Mutations in a minibinder for a Nocardia MmcQ/YjbR family protein

The target is an MmcQ/YjbR family DNA-binding protein from Nocardia, possibly a single domain of it.

Target sequence: MAVIEDVSPLGAELERSYQVYVRGRLKFRVKQIVYVAFSLDETVMGFAFPREERAALIASEPHKFQMPSASDMRFNWIESDLAALDPTEAGELVVDAWRMVVPKKLSRAYDLTYPHGSV

The starting design is a helical minibinder of 68 residues: MSFEEEMKDAVPRAFRRARWRNGGGDVDEDEVLAEALEAVGVSPDDPEALRIFKEEFDRLRRIYAEHQ

A model of the two together, with the target as the first chain:
């Protein structure tokens, strides 16, 4: 079971990333692009995710992922209840969302510093 | 959680990571298997783990093919 505190440090620590509060809601940005945003009660994490992939992800794990609100359907965006995720999983989703909004060479440099699945 | 529940959680996560690495293309079954087994901490020779893996992997491939 994840909570916002399991992922909020990443919003400040990832390269070029910063946190911002908009009307009490925490968001992570690179330049002007929001790639993670939380609901006001901090139970739902929205994050950047490919539009063409999200229906499959939701169908495969419907207890973890959901379509965003109607106003967000046109964006590369998906939502998850944090309580449905473990903390490591939530962090992985934040990093993946960040990879979508930074240059590829920056995301590759991150992978070399913090390898996952390096065997 | 039970062993079956651990495997059913680990396989979709490994599948998702493999999709990210391949840019949304077809995934390597052996890579997904290795990551799922490592996440659960079981032997690659465990017949129950292999059975559960194959069921989950085939389910995921069908879903992603259907949503192409």
């Amino acid at each position: 079971m994840a909570v916002i505190e399991d992922v909020s440090p990443l919003g400040a620590e990832l390269e070029r990333s910063y946190q911002v509060y908009v009307r009490g809601r925490l968001k992570f940005r690179v330049k002007q692009i929001v790639y993670v945003a939380f609901s006001l009660d901090e139970t739902v994490m929205g994050f950047a995710f490919p539009r063409e992939e999200r229906a499959a992800l939701i169908a495969s794990e419907p207890h973890k992922f959901q379509m965003p609100s109607a106003s967000d359907m046109r964006f590369n965006w998906i939502e998850s209840d944090l309580a449905a995720l473990d903390p490591t999983e939530a962090g992985e989703l934040v990093v993946d969302a960040w990879r979508m909004v930074v240059p590829k060479k920056l995301s590759r440099a991150y992978d070399l510093t913090y390898p996952h699945g390096s065997v | 959680m039970s062993f079956e529940e651990e495997m059913k959680d680990a396989v979709p996560r490994a599948f998702r990571r493999a999709r990210w690495r391949n840019g949304g293309g077809d995934v390597d079954e052996d890579e997904v298997l290795a990551e799922a087994l490592e996440a659960v901490g079981v032997s690659p020779d465990d017949p129950e783990a292999l059975r559960i893996f194959k069921e989950e992997f085939d389910r995921l491939r069908r879903i992603y093919a259907e949503h192409q």

The site is largely acidic. One helical stretch of the target supplies E53, A55, A56, L57, A59 and S60, and another supplies E89, E92, L93 and D96. Loops add F49, P50, E61, K64, F65 and D86. The binder meets this surface with its first and third helices.

All structures and binding effects here are computed, not observed. Each step is compared with the parent sequence, meaning the best design up to that point.

Step 1. R19L replaces a binder arginine that forms a salt bridge with target E53, and H67Y replaces a histidine resting on target A55 and A56. Predicted affinity falls sharply, and the parent sequence is kept. The variant has no reliable placement on the target. Leucine cannot pair with E53, and tyrosine may be too large for the alanine patch, but the two effects cannot be separated here.

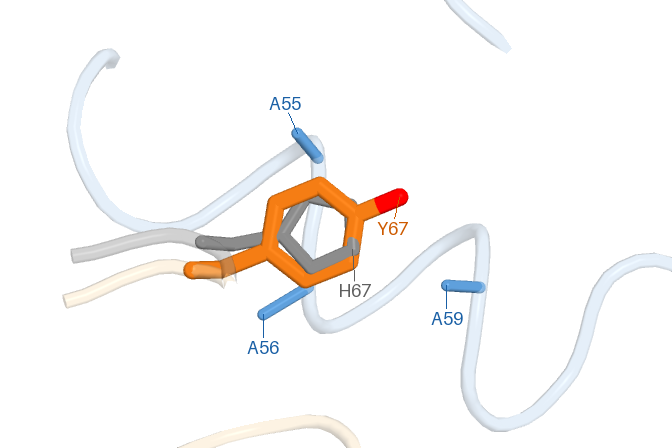
H67Y near target A55, A56 and A59, with the old side chain in gray, the new one in orange and target residues in blue. Each close-up shows one of several predicted models, with close polar atoms joined by dashes; the description keeps to bonds found in a majority of the models.

Step 2. R59L changes a residue in the binder's third helix that hydrogen bonds to the backbone of target S60. The variant is a poorer predicted binder and is dropped. L59 makes no lasting target contact, and binder R16 shifts from target L93 toward F65. The likely cost is the hydrogen bond, which a leucine side chain cannot donate.

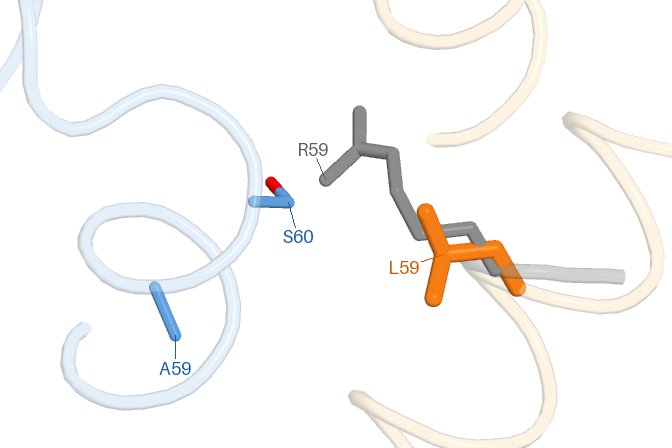
R59L beside target A59 and S60.

Step 3. Binder R16 lies against target L57 and L93 and forms salt bridges with E61 and E89. With R16K, predicted binding is reduced, so arginine stays. Lysine keeps the salt bridges and the L57 contact, and touches F65 in place of L93. Charge alone seems insufficient: arginine's broad, flat guanidinium group probably spans the acids and packs between them better.

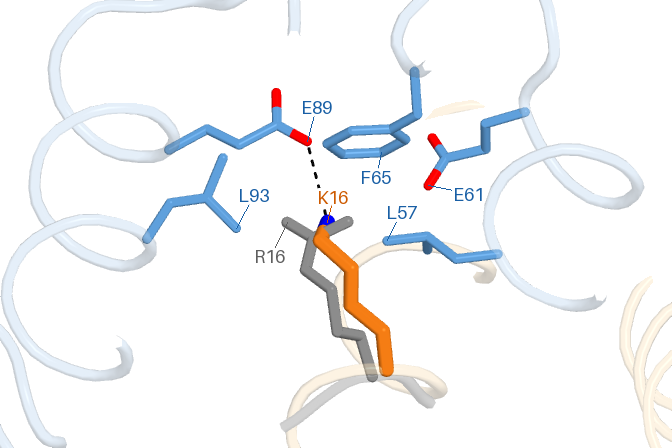
R16K among target L57, E61, F65, E89 and L93.

Step 4. R59K puts lysine in place of the binder arginine that reaches the backbone of target S60. Predicted affinity is lower, and the mutation is not kept. K59 finds no stable partner, while binder R16 loses target L93 and binder W20 loses target F49. Since leucine and lysine both give up the S60 bond, arginine's reach and geometry appear to matter more than its charge.

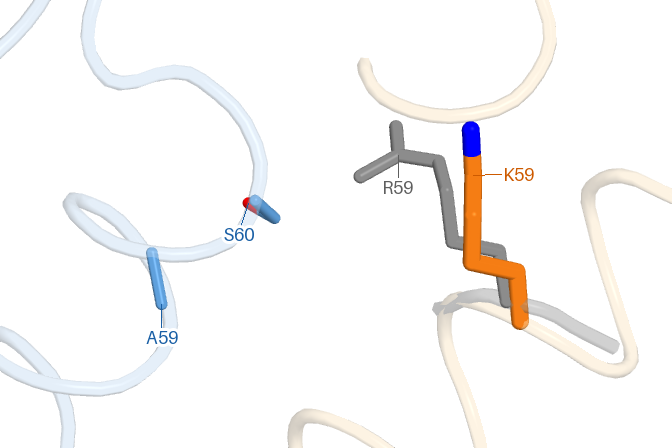
R59K beside target A59 and S60.

Step 5. R13E reverses the charge of a binder residue that pairs with target D86 and E92 and packs against E89. The mutation is predicted to be severely damaging and is discarded. No dependable binding arrangement emerges. A glutamate facing this cluster of acids would presumably turn attraction into repulsion.

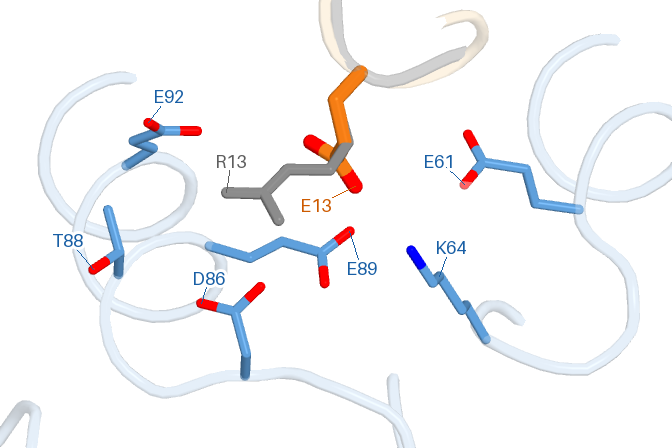
R13E overlaid on the parent's pose, near target D86, E89 and E92.

Step 6. E6K changes a binder residue with no regular target contact, and P12D replaces a proline that touches target E61. Predicted affinity rises, and this variant becomes the parent sequence. K6 also stays clear of the target, while D12 lies against E61 despite their like charges. Binder R16 trades target L93 for F65, and binder R13 loses its salt bridge to target E92. These contacts do not explain the gain. Removing proline may steady the first helix, and lysine may suit the acidic target at long range, but neither mutation is tested alone.

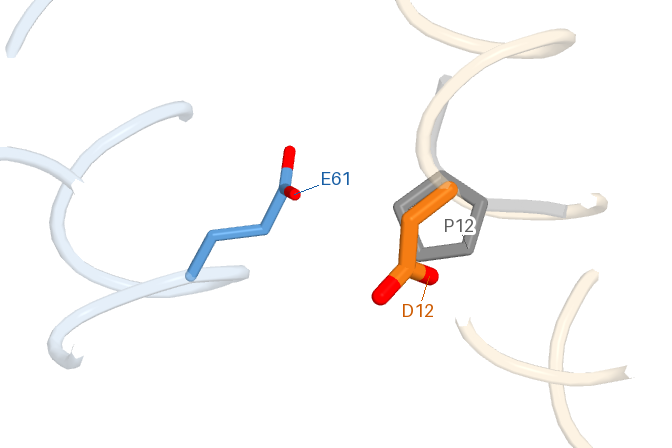
P12D next to target E61.

Step 7. D12E lengthens the binder acid beside target E61. R16Y replaces the arginine that now packs on target L57 and F65 and pairs with E61 and E89. Together they give a much poorer predicted binder, which is set aside. Its position on the target is uncertain. Loss of R16's charge is the likelier cause, though the longer acid may contribute.

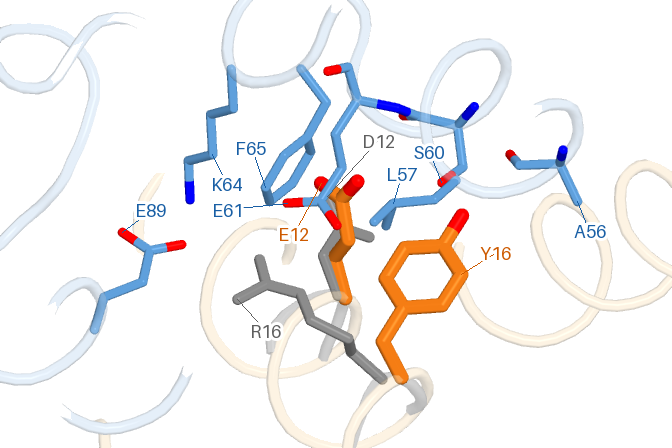
R16Y and D12E overlaid on the parent's pose, near target L57, E61, F65 and E89.

Step 8. R13N replaces the binder arginine contacting target D86 and E89, while R16Y again replaces the one between target E61 and E89. Predicted binding is greatly reduced, and the parent sequence stands. The complex cannot be modelled with confidence. Both new side chains are neutral, which probably leaves these acids without partners, although the share due to each is unknown.

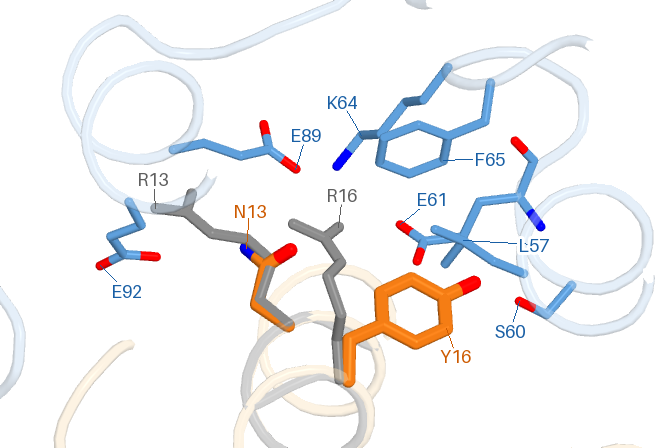
R16Y and R13N overlaid on the parent's pose, near target L57, E61, E89 and E92.

Step 9. H67F changes only the binder histidine that sits on target A55 and A56. Predicted affinity drops steeply, so histidine is retained. No convincing pose remains. Alanines might seem to invite a hydrophobic partner, but this spot may need a smaller or more polar ring. That would also fit step 1, where tyrosine could have been harmful even without R19L.

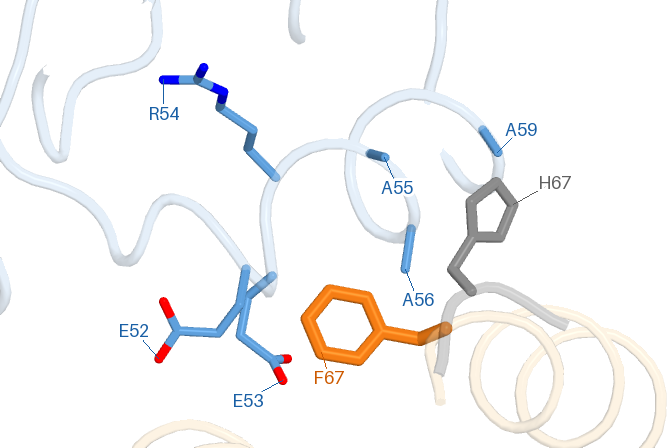
H67F overlaid on the parent's pose, near target E53, A55, A56 and A59.

Step 10. D12I replaces the binder aspartate against target E61. W20R replaces a tryptophan that hydrogen bonds to target D96 and packs on D96 and M100. Predicted binding is essentially unchanged, and the pair is not carried forward. I12 still touches E61, now without a like charge. R20 forms a salt bridge with D96, but loses M100 and comes near the positive target R99. Gains and losses may cancel, or both positions may simply be permissive.

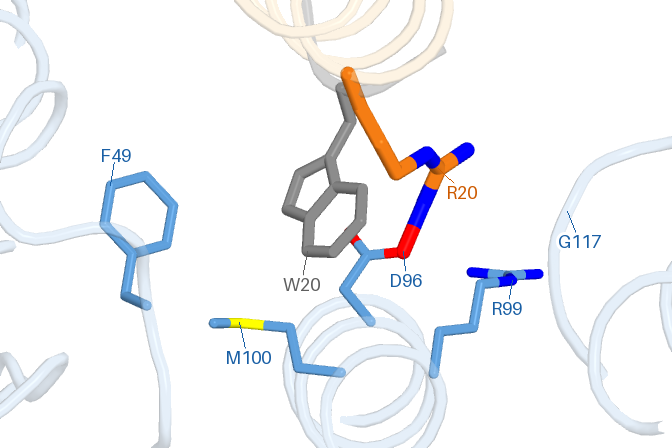
W20R among target F49, D96, R99 and M100.

Step 11. R16V puts a short, branched side chain where binder arginine contacts target L57, F65, E61 and E89. Predicted affinity is far lower, and the variant is rejected. It has no well-defined place on the target. Valine lacks both charge and reach, and it favors helices less. The milder loss with lysine suggests that a long, positive side chain supplies much of what this position needs.

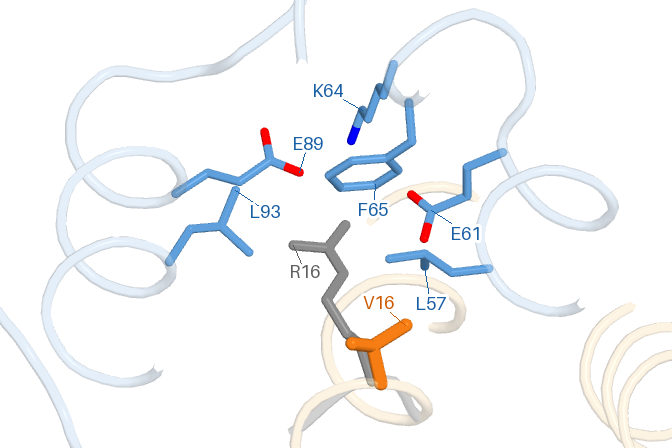
R16V overlaid on the parent's pose, near target L57, E61, F65 and E89.

Step 12. Binder Y64 packs against target A56. Its replacement in Y64L is predicted to be highly damaging, so tyrosine stays. L64 has no persistent target contact, and binder R19 stops packing on target E53. Leucine probably cannot reach A56, and the ring may also help position nearby binder side chains.

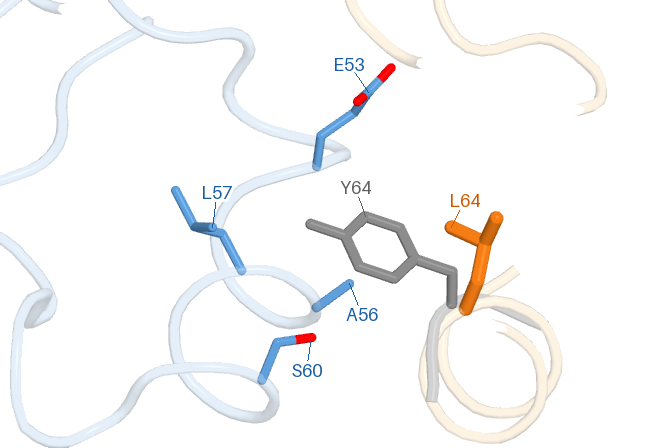
Y64L near target E53, A56, L57 and S60.

Step 13. D12Y replaces the binder aspartate at target E61, and I63L reshapes a side chain that covers target A56, A59 and S60. The result is a far poorer predicted binder, and neither mutation is kept. Y12 packs on target L57 and E61 and hydrogen bonds to E89, while L63 loses A56. Binder R16 gives up target E61 and pairs with E92. Tyrosine may be displacing R16, or the lost A56 contact may loosen the third helix; either could outweigh the new contacts.

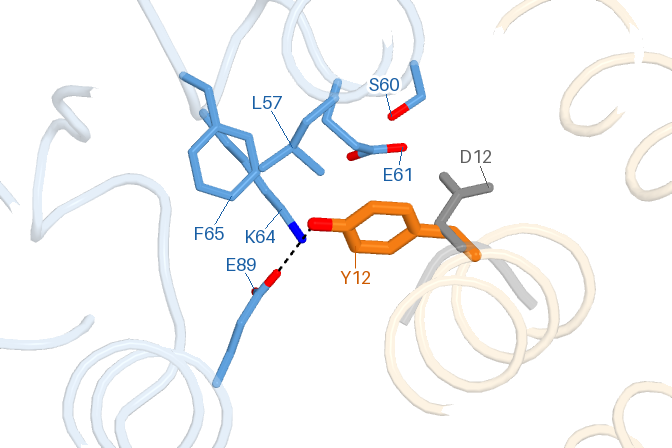
D12Y among target L57, E61, F65 and E89.

Step 14. E38R reverses a charge in the binder's second helix, at a position with no steady contact to the target. Predicted binding is improved, and the mutation joins the parent sequence. R38 makes no direct contact either, so the interface offers no explanation. A more positive binder may suit the acidic site, or arginine may stabilize a helix rich in acidic residues.

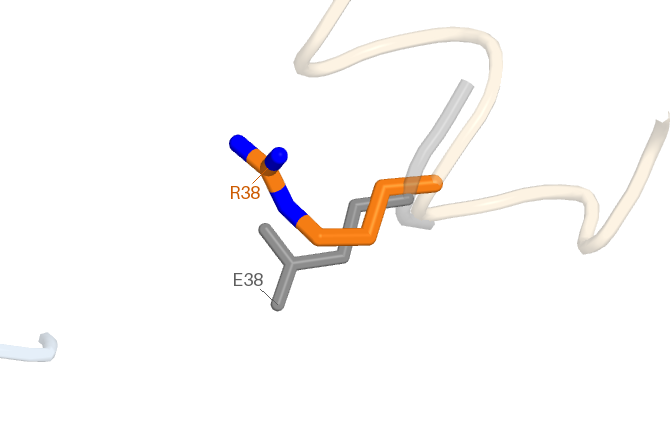
E38R, with no target residue close enough to be drawn.

Step 15. W20L shrinks the binder side chain that, in the current parent, packs on target F49, P50, D96 and M100. This is predicted to be advantageous and is carried forward. L20 keeps F49, P50 and D96 but not M100, and binder R16 regains target L93. The smaller hydrophobic group may let the first helix settle more closely. Together with step 10, this suggests that the tryptophan ring is dispensable.

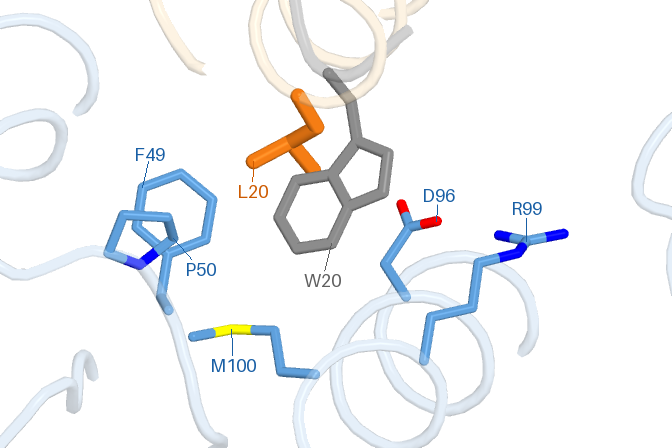
W20L among target F49, P50, D96 and M100.

Step 16. R13Y replaces the binder arginine that, in this parent, pairs with target D86 and E92 and lies against E89. Predicted affinity falls a long way, and the parent sequence is unchanged. The binder can no longer be placed reliably. Tyrosine offers bulk and a hydroxyl but no charge, so this result, like those with glutamate and asparagine, points to a need for a positive group.

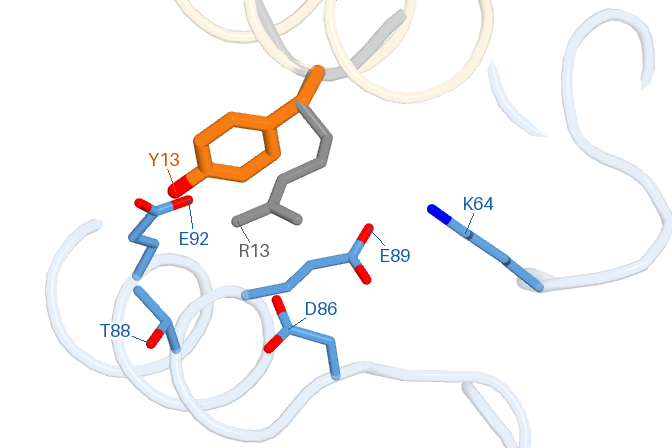
R13Y overlaid on the parent's pose, near target D86, E89 and E92.

Step 17. R17F substitutes an aromatic ring for the binder arginine paired with target E92. Predicted binding is sharply reduced, and the mutation is left out. The model yields no trustworthy pose. Phenylalanine cannot form the salt bridge and is probably a poor neighbor for the charged residues here.

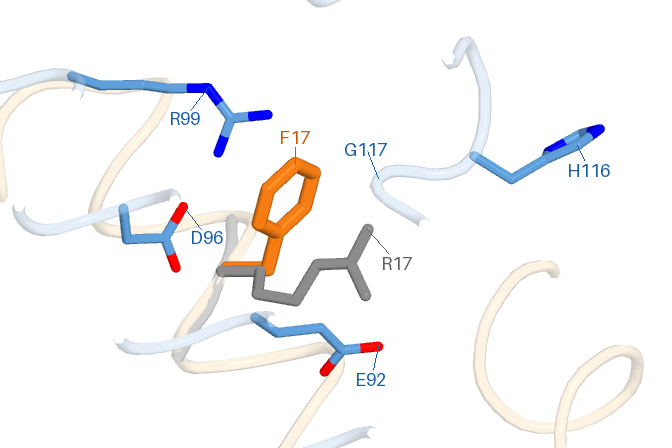
R17F overlaid on the parent's pose, near target E92, D96, R99 and H116.

The best design is the one from step 15, carrying E6K, P12D, W20L and E38R. It is a much better predicted binder than the starting design, and its interface is modelled with confidence.

Final sequence: MSFEEKMKDAVDRAFRRARLRNGGGDVDEDEVLAEALRAVGVSPDDPEALRIFKEEFDRLRRIYAEHQ

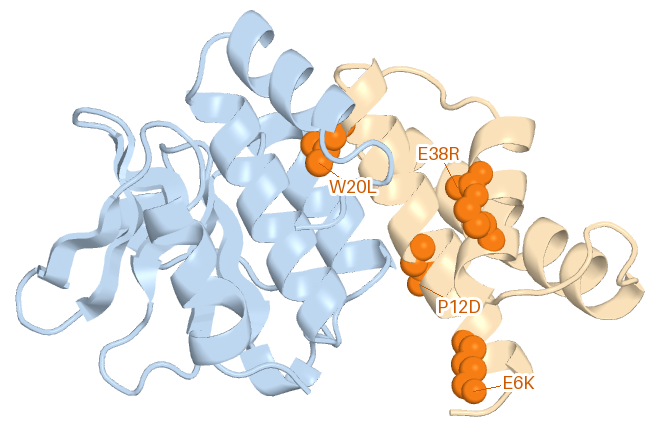
The final complex, with the target in pale blue, the binder in pale orange and side chains that differ from the start as orange spheres.

The predictions favor a binder whose first helix presents arginines to the target's acids: R13 to D86 and E92, R16 to E61 and E89, and R17 to E92. Neutral or acidic replacements come with large predicted losses, and even lysine falls short at position 16. Binder R19 pairs with target E53, though its value is not tested alone. At position 20, leucine is favored over tryptophan against target F49 and P50.

On the third helix, the predictions favor R59 for its hydrogen bond to the target S60 backbone, and I63, Y64 and H67 over the small side chains around target A56. The evidence for I63 comes only from a paired mutation. Larger aromatic rings at 67, leucine at 64, and leucine or lysine at 59 are best avoided.

Binder position 12 appears more flexible, with aspartate and isoleucine both present in variants that hold up, although tyrosine may crowd R16. Away from the interface, changing an acid to a base is favored at position 38 and possibly at position 6.